The target is an antibiotic biosynthesis monooxygenase family protein from Roseivirga, possibly a single domain of it. Its binding site spans helices, neighbouring strands and a loop, and faces the CDR loops of a nanobody.

Target sequence: MSKEHIKEIVIYRIKPQRSKDFMEKGLPELRQIAKGFTGMVSHTTHQCVGQPELFIDVVEWESLHYAEEAAKQMDAKMKAGEAPNMIDTYEKTEFFNHFKIIH

Starting nanobody: DVQLVESGGGLVQAGGSLGLSCAASGTIWFFSIMGWYRQAPGKQREMVATSRYTGGPEYADSAKGRFTISRDNAKNTVYLQMNSLKPEDTAVYYCNYKSLFGPSGNGEYWGQGTQVTVSS

Here is the predicted structure of the unmutated complex.
């Protein structure tokens, strides 16, 4: 068990009645960009049971540095318009933080 | 961290126009909201207009048709053009930045405010 690894939790909402468009078009864009990030150990995406527009991404990183660099790269790609369907369907982030593994 | 500096406030006659600007410094994320709030003496601070990094602006009912928010992302600056001003628009106008993304959780920042006074 690595104590240097970081869990990233992102809880976010998709615009009303747009979750299908997000899952079919936006999410593939997001995940394809994420595949290019250095230091990613795993990345899972989950839809809330009972709230179809609420999602959680769980990412494990080899270090906080990689997680922080990935956030900057993702931000730059969003600004460059590289995930148009993700941007079109995204409502807001409810929570975003990084956690150490303490056992 | 984000720092916000407002400018453009002042005294104007009813029916006149005034432009406000707010320059942001620091890390400005794509998933963010910038906007203008105002507070008149003895009243609660209220939203006037907000803008996402991209996408359509949102306005309070009292501002619709008279005020226009615009955002220059290259300069990290948001503007509020206020036309057809009324005495009830008299308030301190505050710039706001809210990050919807980033490793530190949500971040909300306020400017120091700029006084707008509309005489009848």
């Amino acid at each position: 068990m690595s104590k240097e690894h970081i869990k990233e939790i992102v809880i976010y909402r998709i615009k009303p009645q747009r979750s299908k468009d997000f899952m079919e078009k936006g999410l593939p864009e997001l995940r394809q960009i994420a595949k290019g990030f250095t230091g990613m150990v795993s990345h899972t995406t989950h839809q809330c049971v009972g709230q179809p527009e609420l999602f959680i991404d769980v990412v494990e990183w080899e270090s906080l540095h990689y997680a922080e660099e990935a956030a900057k790269q993702m931000d730059a790609k969003m600004k460059a318009g590289e995930a148009p369907n993700m941007i079109d369907t995204y409502e807001k982030t409810e929570f975003f933080n990084h956690f150490k593994i303490i056992h | 961290d984000v720092q916000l500096v407002e400018s453009g406030g002042g005294l104007v006659q009813a029916g006149g126009s005034l432009g406000l600007s707010c320059a942001a410094s620091g890390t400005i994320w794509f998933f963010s909201i910038m906007g203008w709030y105002r507070q008149a003496p003895g009243k609660q601070r209220e939203m006037v207009a907000t803008s996402r990094y991209t996408g359509g602006p949102e306005y309070a009912d009292s501002a619709k048709g008279r005020f226009t928010i615009s955002r220059d992302n290259a300069k990290n600056t948001v503007y509020l053009q206020m036309n057809s001003l009324k005495p009830e628009d008299t308030a301190v106008y505050y710039c706001n930045y809210k990050s919807l993304f980033g490793p530190s959780g949500n971040g909300e920042y306020w400017g120091q405010g700029t006084q707008v006074t509309v005489s009848s």

Numbering runs sequentially along each chain, not by an antibody scheme. All structures and binding effects here are computed, not measured. Each variant is compared with the parent sequence, the best design so far, which stays unless a variant is carried forward.

## Variant 1

What does Y53G do in the binder's CDR2?

Prediction: It is expected to hurt. The ring's packing against target K79 disappears. Binder R52 also loses its hydrogen bond to the target E91 backbone, while binder T54 gains one to target Y90. Flexible glycine may unsettle the loop.

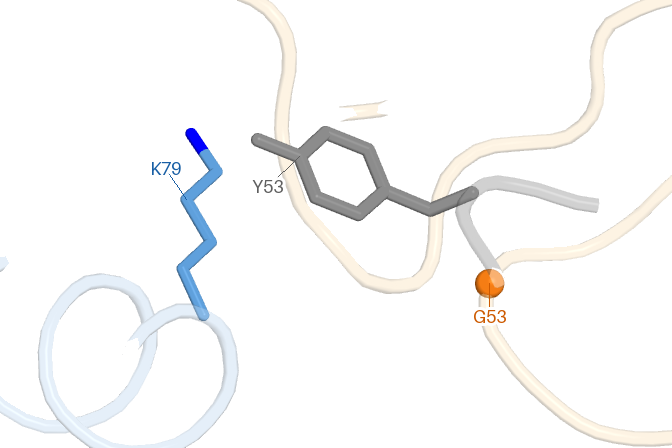
Y53G beside target K79, with the old side chain gray, the new orange and target residues blue. The close-ups each come from a single predicted structure, whose polar contacts are dashed; the description keeps to bonds found in a majority of the models.

## Variant 2

How does F30I+F31Y+Y53W fare, across CDR1 and CDR2?

Prediction: It is far inferior by the score, with no reliable binding pose. The original phenylalanines cover target M78, M86, I87 and Y90. Disturbing this hydrophobic fit may be costly, but no replacement is isolated.

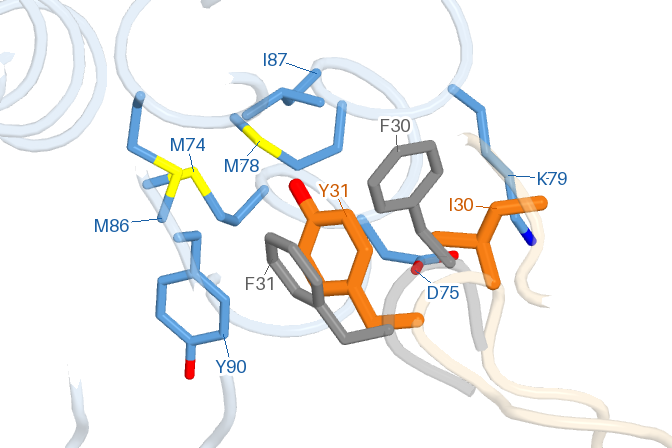
F30I+F31Y overlaid on the parent's pose, near target M78, M86, I87 and Y90.

## Variant 3

What follows from I28V+F101V+G102H, in CDR1 and CDR3?

Prediction: The score is essentially unchanged. Binder V28 keeps the hydrogen bond to target K79, which uses its backbone. Binder V101 gives up packing on target A71 and F96, and binder H102 only grazes F96.

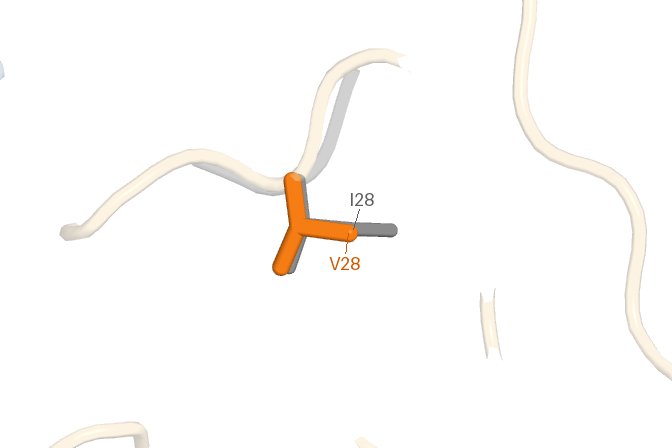
I28V, with no target residue close enough to draw.

## Variant 4

How does F31Y+Y53A+G102L, spanning all three loops, compare?

Prediction: This variant is inferior by the score. Binder Y31 trades target M86 for M78 and a backbone hydrogen bond to D75. Binder A53 no longer reaches target K79, and binder L102 adds little. Lost packing on target I87 and F96 may contribute.

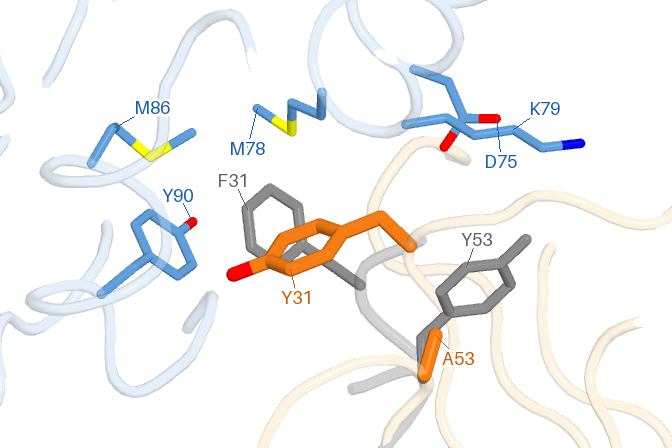
F31Y+Y53A near target D75, M78, K79, M86 and Y90.

## Variant 5

What happens with F30Y+G102R+P103W, in CDR1 and CDR3?

Prediction: The combination is expected to hurt. Binder R102 and W103 both pack on target F96, but the pose shifts. Binder Y30 loses target I87, and binder I28 and Y53 lose target K79. The added bulk may displace the nanobody.

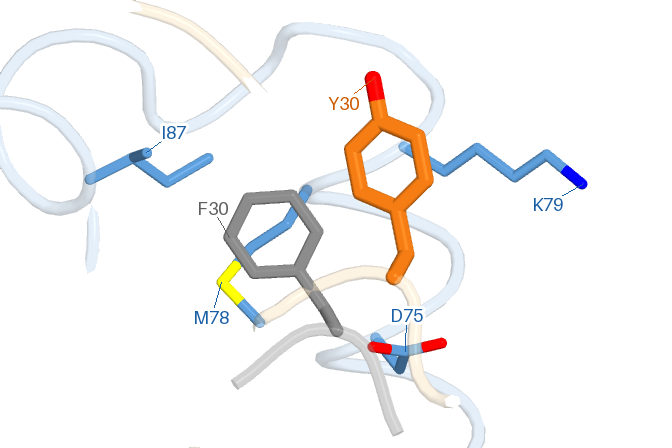
F30Y near target D75, M78, K79 and I87.

## Variant 6

Does F31Y+Y53M+F101M, one replacement per loop, alter the outlook?

Prediction: It is expected to hurt badly, and no dependable pose emerges. Three rings that meet target M86, Y90, K79, A71 and F96 change together, so the cause cannot be assigned.

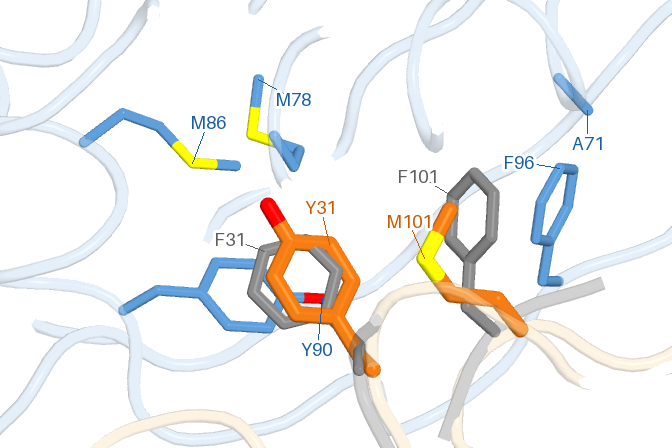
F31Y+F101M overlaid on the parent's pose, near target A71, M86, Y90 and F96.

## Variant 7

What comes of F31G+L100R+F101S, in CDR1 and CDR3?

Prediction: By the score it is far inferior, and its placement is uncertain. The rings that cover target M86, Y90, A71 and F96 vanish, while a charge appears beside target T93. Lost hydrophobic burial is a plausible cause.

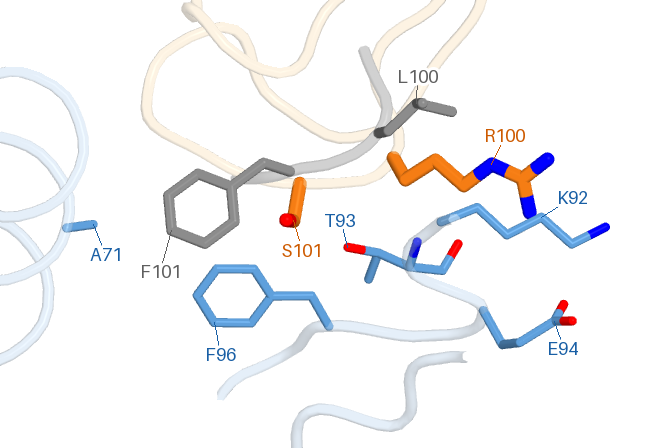
L100R+F101S overlaid on the parent's pose, near target A71, T93 and F96.

## Variant 8

How does R52Q+G102I+P103S fare, in CDR2 and CDR3?

Prediction: It is superior by the score and becomes the parent sequence. Binder Q52 swaps a hydrogen bond to the target E91 backbone for packing on K92. Binder E58 gains a salt bridge to that lysine, perhaps eased by removing arginine's positive charge. Binder S103 adds a hydrogen bond to target H98, which proline cannot donate, while binder I102 merely brushes target F96. Individual contributions are unresolved.

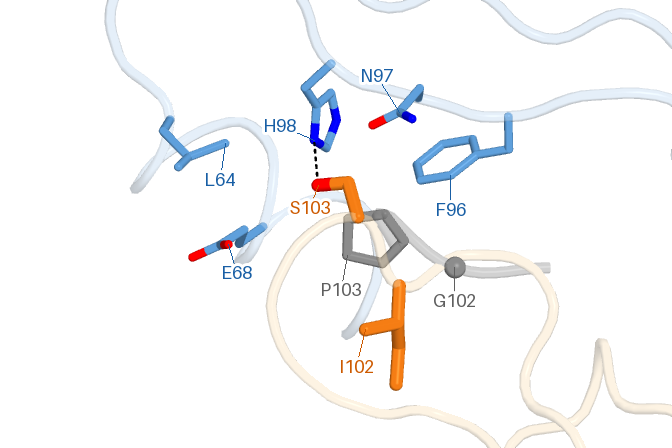
G102I+P103S near target F96, N97 and H98.

## Variant 9

What does F30L+F101I+S104R do in CDR1 and CDR3?

Prediction: It is expected to hurt. Binder R104 turns a hydrogen bond with target E68 into a salt bridge, and binder I101 trades target V10 for A71. Binder L30 loses packing on target K79 and I87, which may contribute.

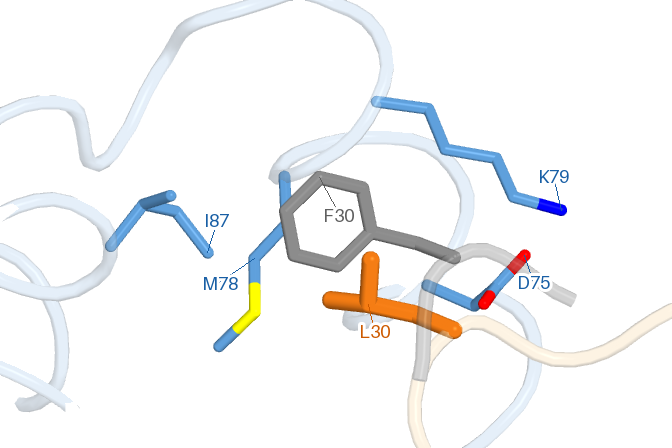
F30L near target D75, M78, K79 and I87.

## Variant 10

What is the effect of W29R in CDR1?

Prediction: Little change is expected. Arginine gives up tryptophan's packing on target A71 and K72 but forms a salt bridge with D75. Charge pairing may offset the lost surface.

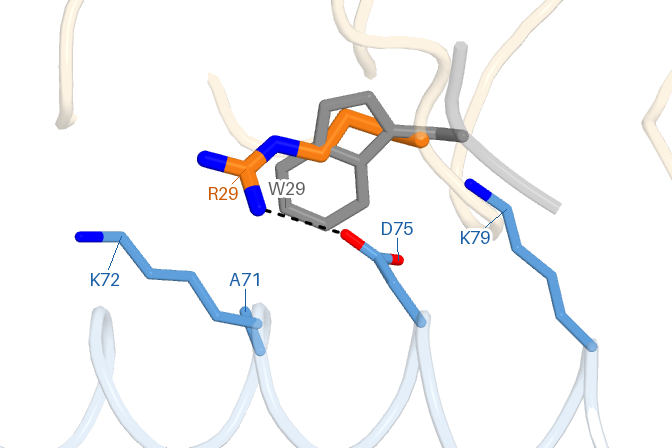
W29R near target A71, K72 and D75.

## Variant 11

How does F30V+E58V+S104N, across all three loops, compare?

Prediction: It is level with the parent by the score. Binder V30 loses target I87, binder V58 cannot form a salt bridge with target K92, and binder N104 drops target E68. The contacts do not explain this tolerance.

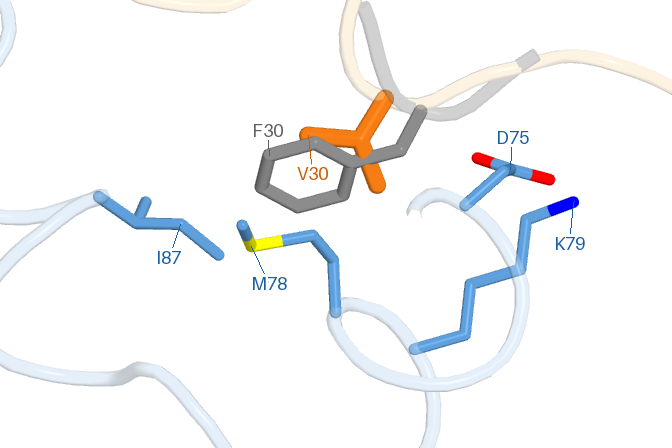
F30V near target D75, M78, K79 and I87.

## Variant 12

What follows from G55R+S103T+S104T, in CDR2 and CDR3?

Prediction: The variant is far inferior by the score. Binder T103 packs on target F96 instead of bonding to H98, binder T104 loses target E68, and binder R55 scarcely meets target E91. Branched threonines may fit poorly here, though arginine could share responsibility.

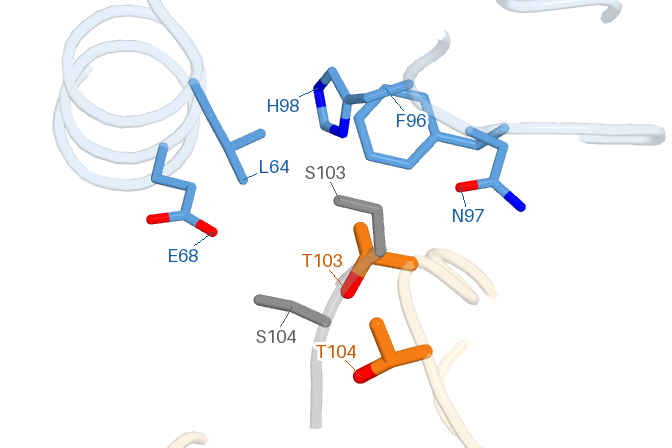
S103T+S104T near target E68, F96 and H98.

## Variant 13

What does E58W do, beside CDR2?

Prediction: This replacement is expected to hurt. The salt bridge to target K92 goes, and tryptophan finds no lasting contact. Variant 11 tolerates losing that bridge, so bulk may also matter.

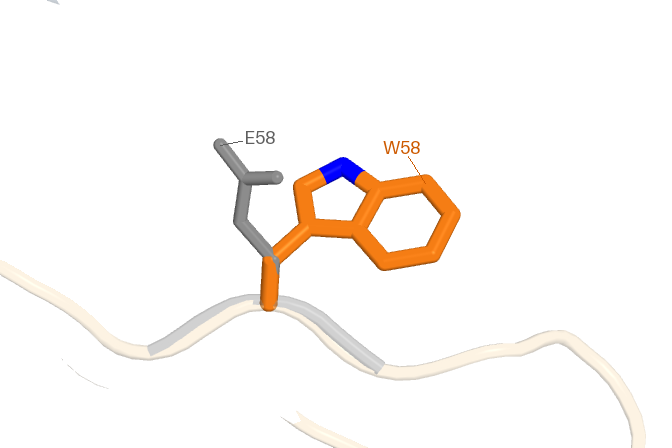
E58W with the old binder overlaid on the new pose, and no target residue close enough to draw.

## Variant 14

How does W29Y+Q52W+F101I fare, with one replacement per loop?

Prediction: Neither help nor harm is expected. Binder Y29 loses target A71 and K72, but binder I101 picks up both, leaving target V10 and F96. Binder W52 extends from target K92 to T93. These exchanges may balance.

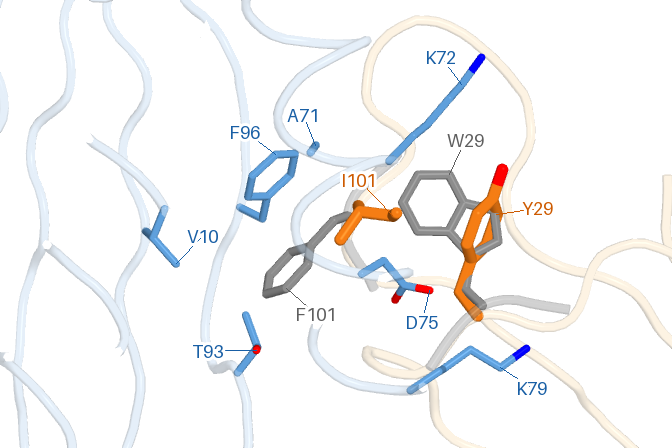
W29Y+F101I near target A71, K72, D75 and F96.

## Variant 15

What comes of I28V+G55Y+S103I, across the three loops?

Prediction: It is expected to hurt greatly. Binder V28 keeps its backbone bond, and binder Y55 adds packing on target K15, Y90 and E91. Binder I103 packs more widely but cannot hydrogen-bond to target H98, and binder S104 loses target E68. Extra packing apparently cannot compensate.

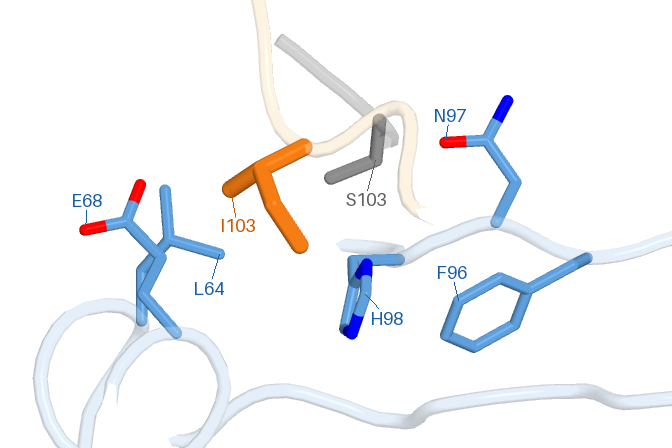
S103I near target L64, E68 and H98.

## Variant 16

What does F101M alone do in CDR3?

Prediction: It is superior by the score and is carried forward. Packing moves from target V10 and F96 to helix residues A71, M74 and D75. Flexible, unbranched methionine may fit that surface better than a ring. Variant 6's result therefore probably reflects its other replacements or its different parent.

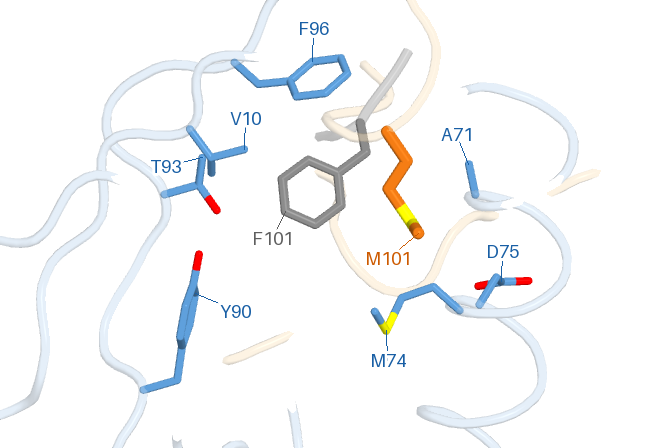
F101M near target V10, A71, M74, D75 and F96.

## Variant 17

How does F30Y alone compare, in CDR1?

Prediction: The score is practically the same. Tyrosine keeps the backbone hydrogen bond to target D75 and packing on M78 and K79, but loses I87. Its hydroxyl brings no evident benefit.

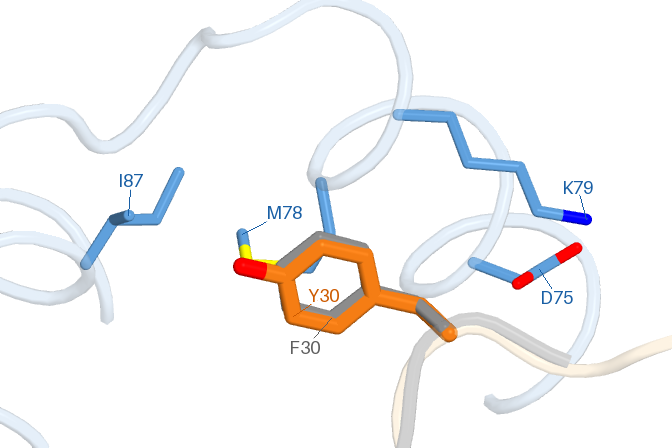
F30Y beside target D75, M78, K79 and I87.

## Variant 18

What happens with F30Y+Y53R+G56S, in CDR1 and CDR2?

Prediction: It is expected to help and becomes the parent sequence. Binder Y30 keeps all of phenylalanine's contacts, and position 53 has no stable partner before or after. Binder S56 gains a backbone hydrogen bond to target E91, and binder T54 bonds to the target Y90 backbone. Since F30Y alone is neutral, better seating of CDR2 is a likely explanation.

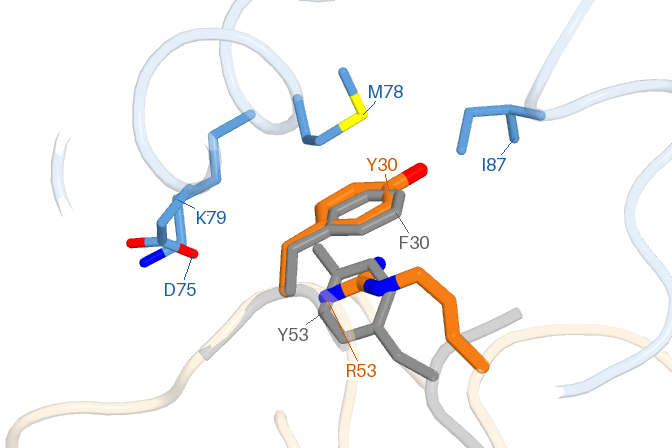
F30Y+Y53R, with target D75, M78, K79 and I87.

## Variant 19

How does Y30R+Q52L+S103N fare, across all three loops?

Prediction: It is far inferior by the score, with no trustworthy pose. A charge replaces the ring against target M78 and I87, leucine cannot make glutamine's hydrogen bond to the target T93 backbone, and the serine bonded to target H98 is replaced. Any of these could matter.

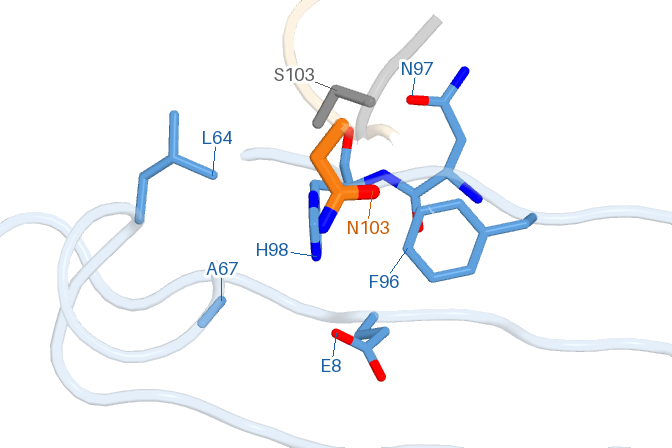
S103N overlaid on the parent's pose, near target F96, N97 and H98.

## What the target asks of a binder

The best design is variant 18, carrying F30Y+R52Q+Y53R+G56S+F101M+G102I+P103S. It is far superior to the start by the score, with a confidently predicted interface.

Final sequence: DVQLVESGGGLVQAGGSLGLSCAASGTIWYFSIMGWYRQAPGKQREMVATSQRTGSPEYADSAKGRFTISRDNAKNTVYLQMNSLKPEDTAVYYCNYKSLMISSGNGEYWGQGTQVTVSS

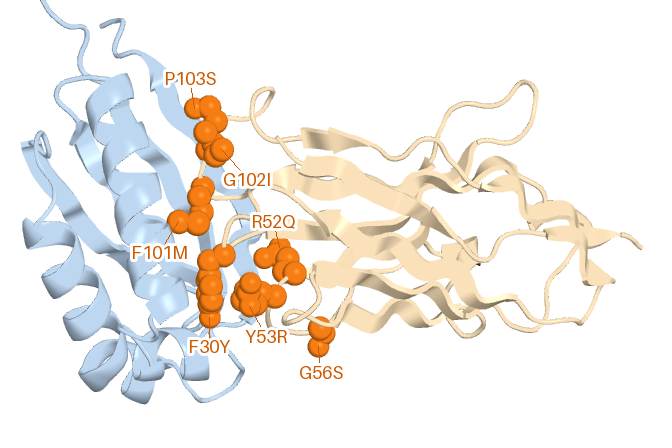
The final complex, with the target pale blue, the binder pale orange and side chains that differ from the start as orange spheres.

In CDR1, the predictions favor aromatic rings at binder positions 30 and 31 against target M78, M86, I87 and Y90, with backbone hydrogen bonds from positions 28 and 30 to target K79 and D75. Position 29 accepts tryptophan or arginine beside target D75.

Around CDR2, they favor Q52, small residues at 54 to 56 that hydrogen-bond along target Y90 and E91, and E58 opposite target K92. In CDR3, they favor methionine at 101 against target M74 and D75, and serines at 103 and 104 bonding to target H98 and N97.

They disfavor glycine at binder position 53 and tryptophan at 58. Replacing binder F31, enlarging G55 or exchanging S103 also looks risky, although that evidence comes only from combined replacements.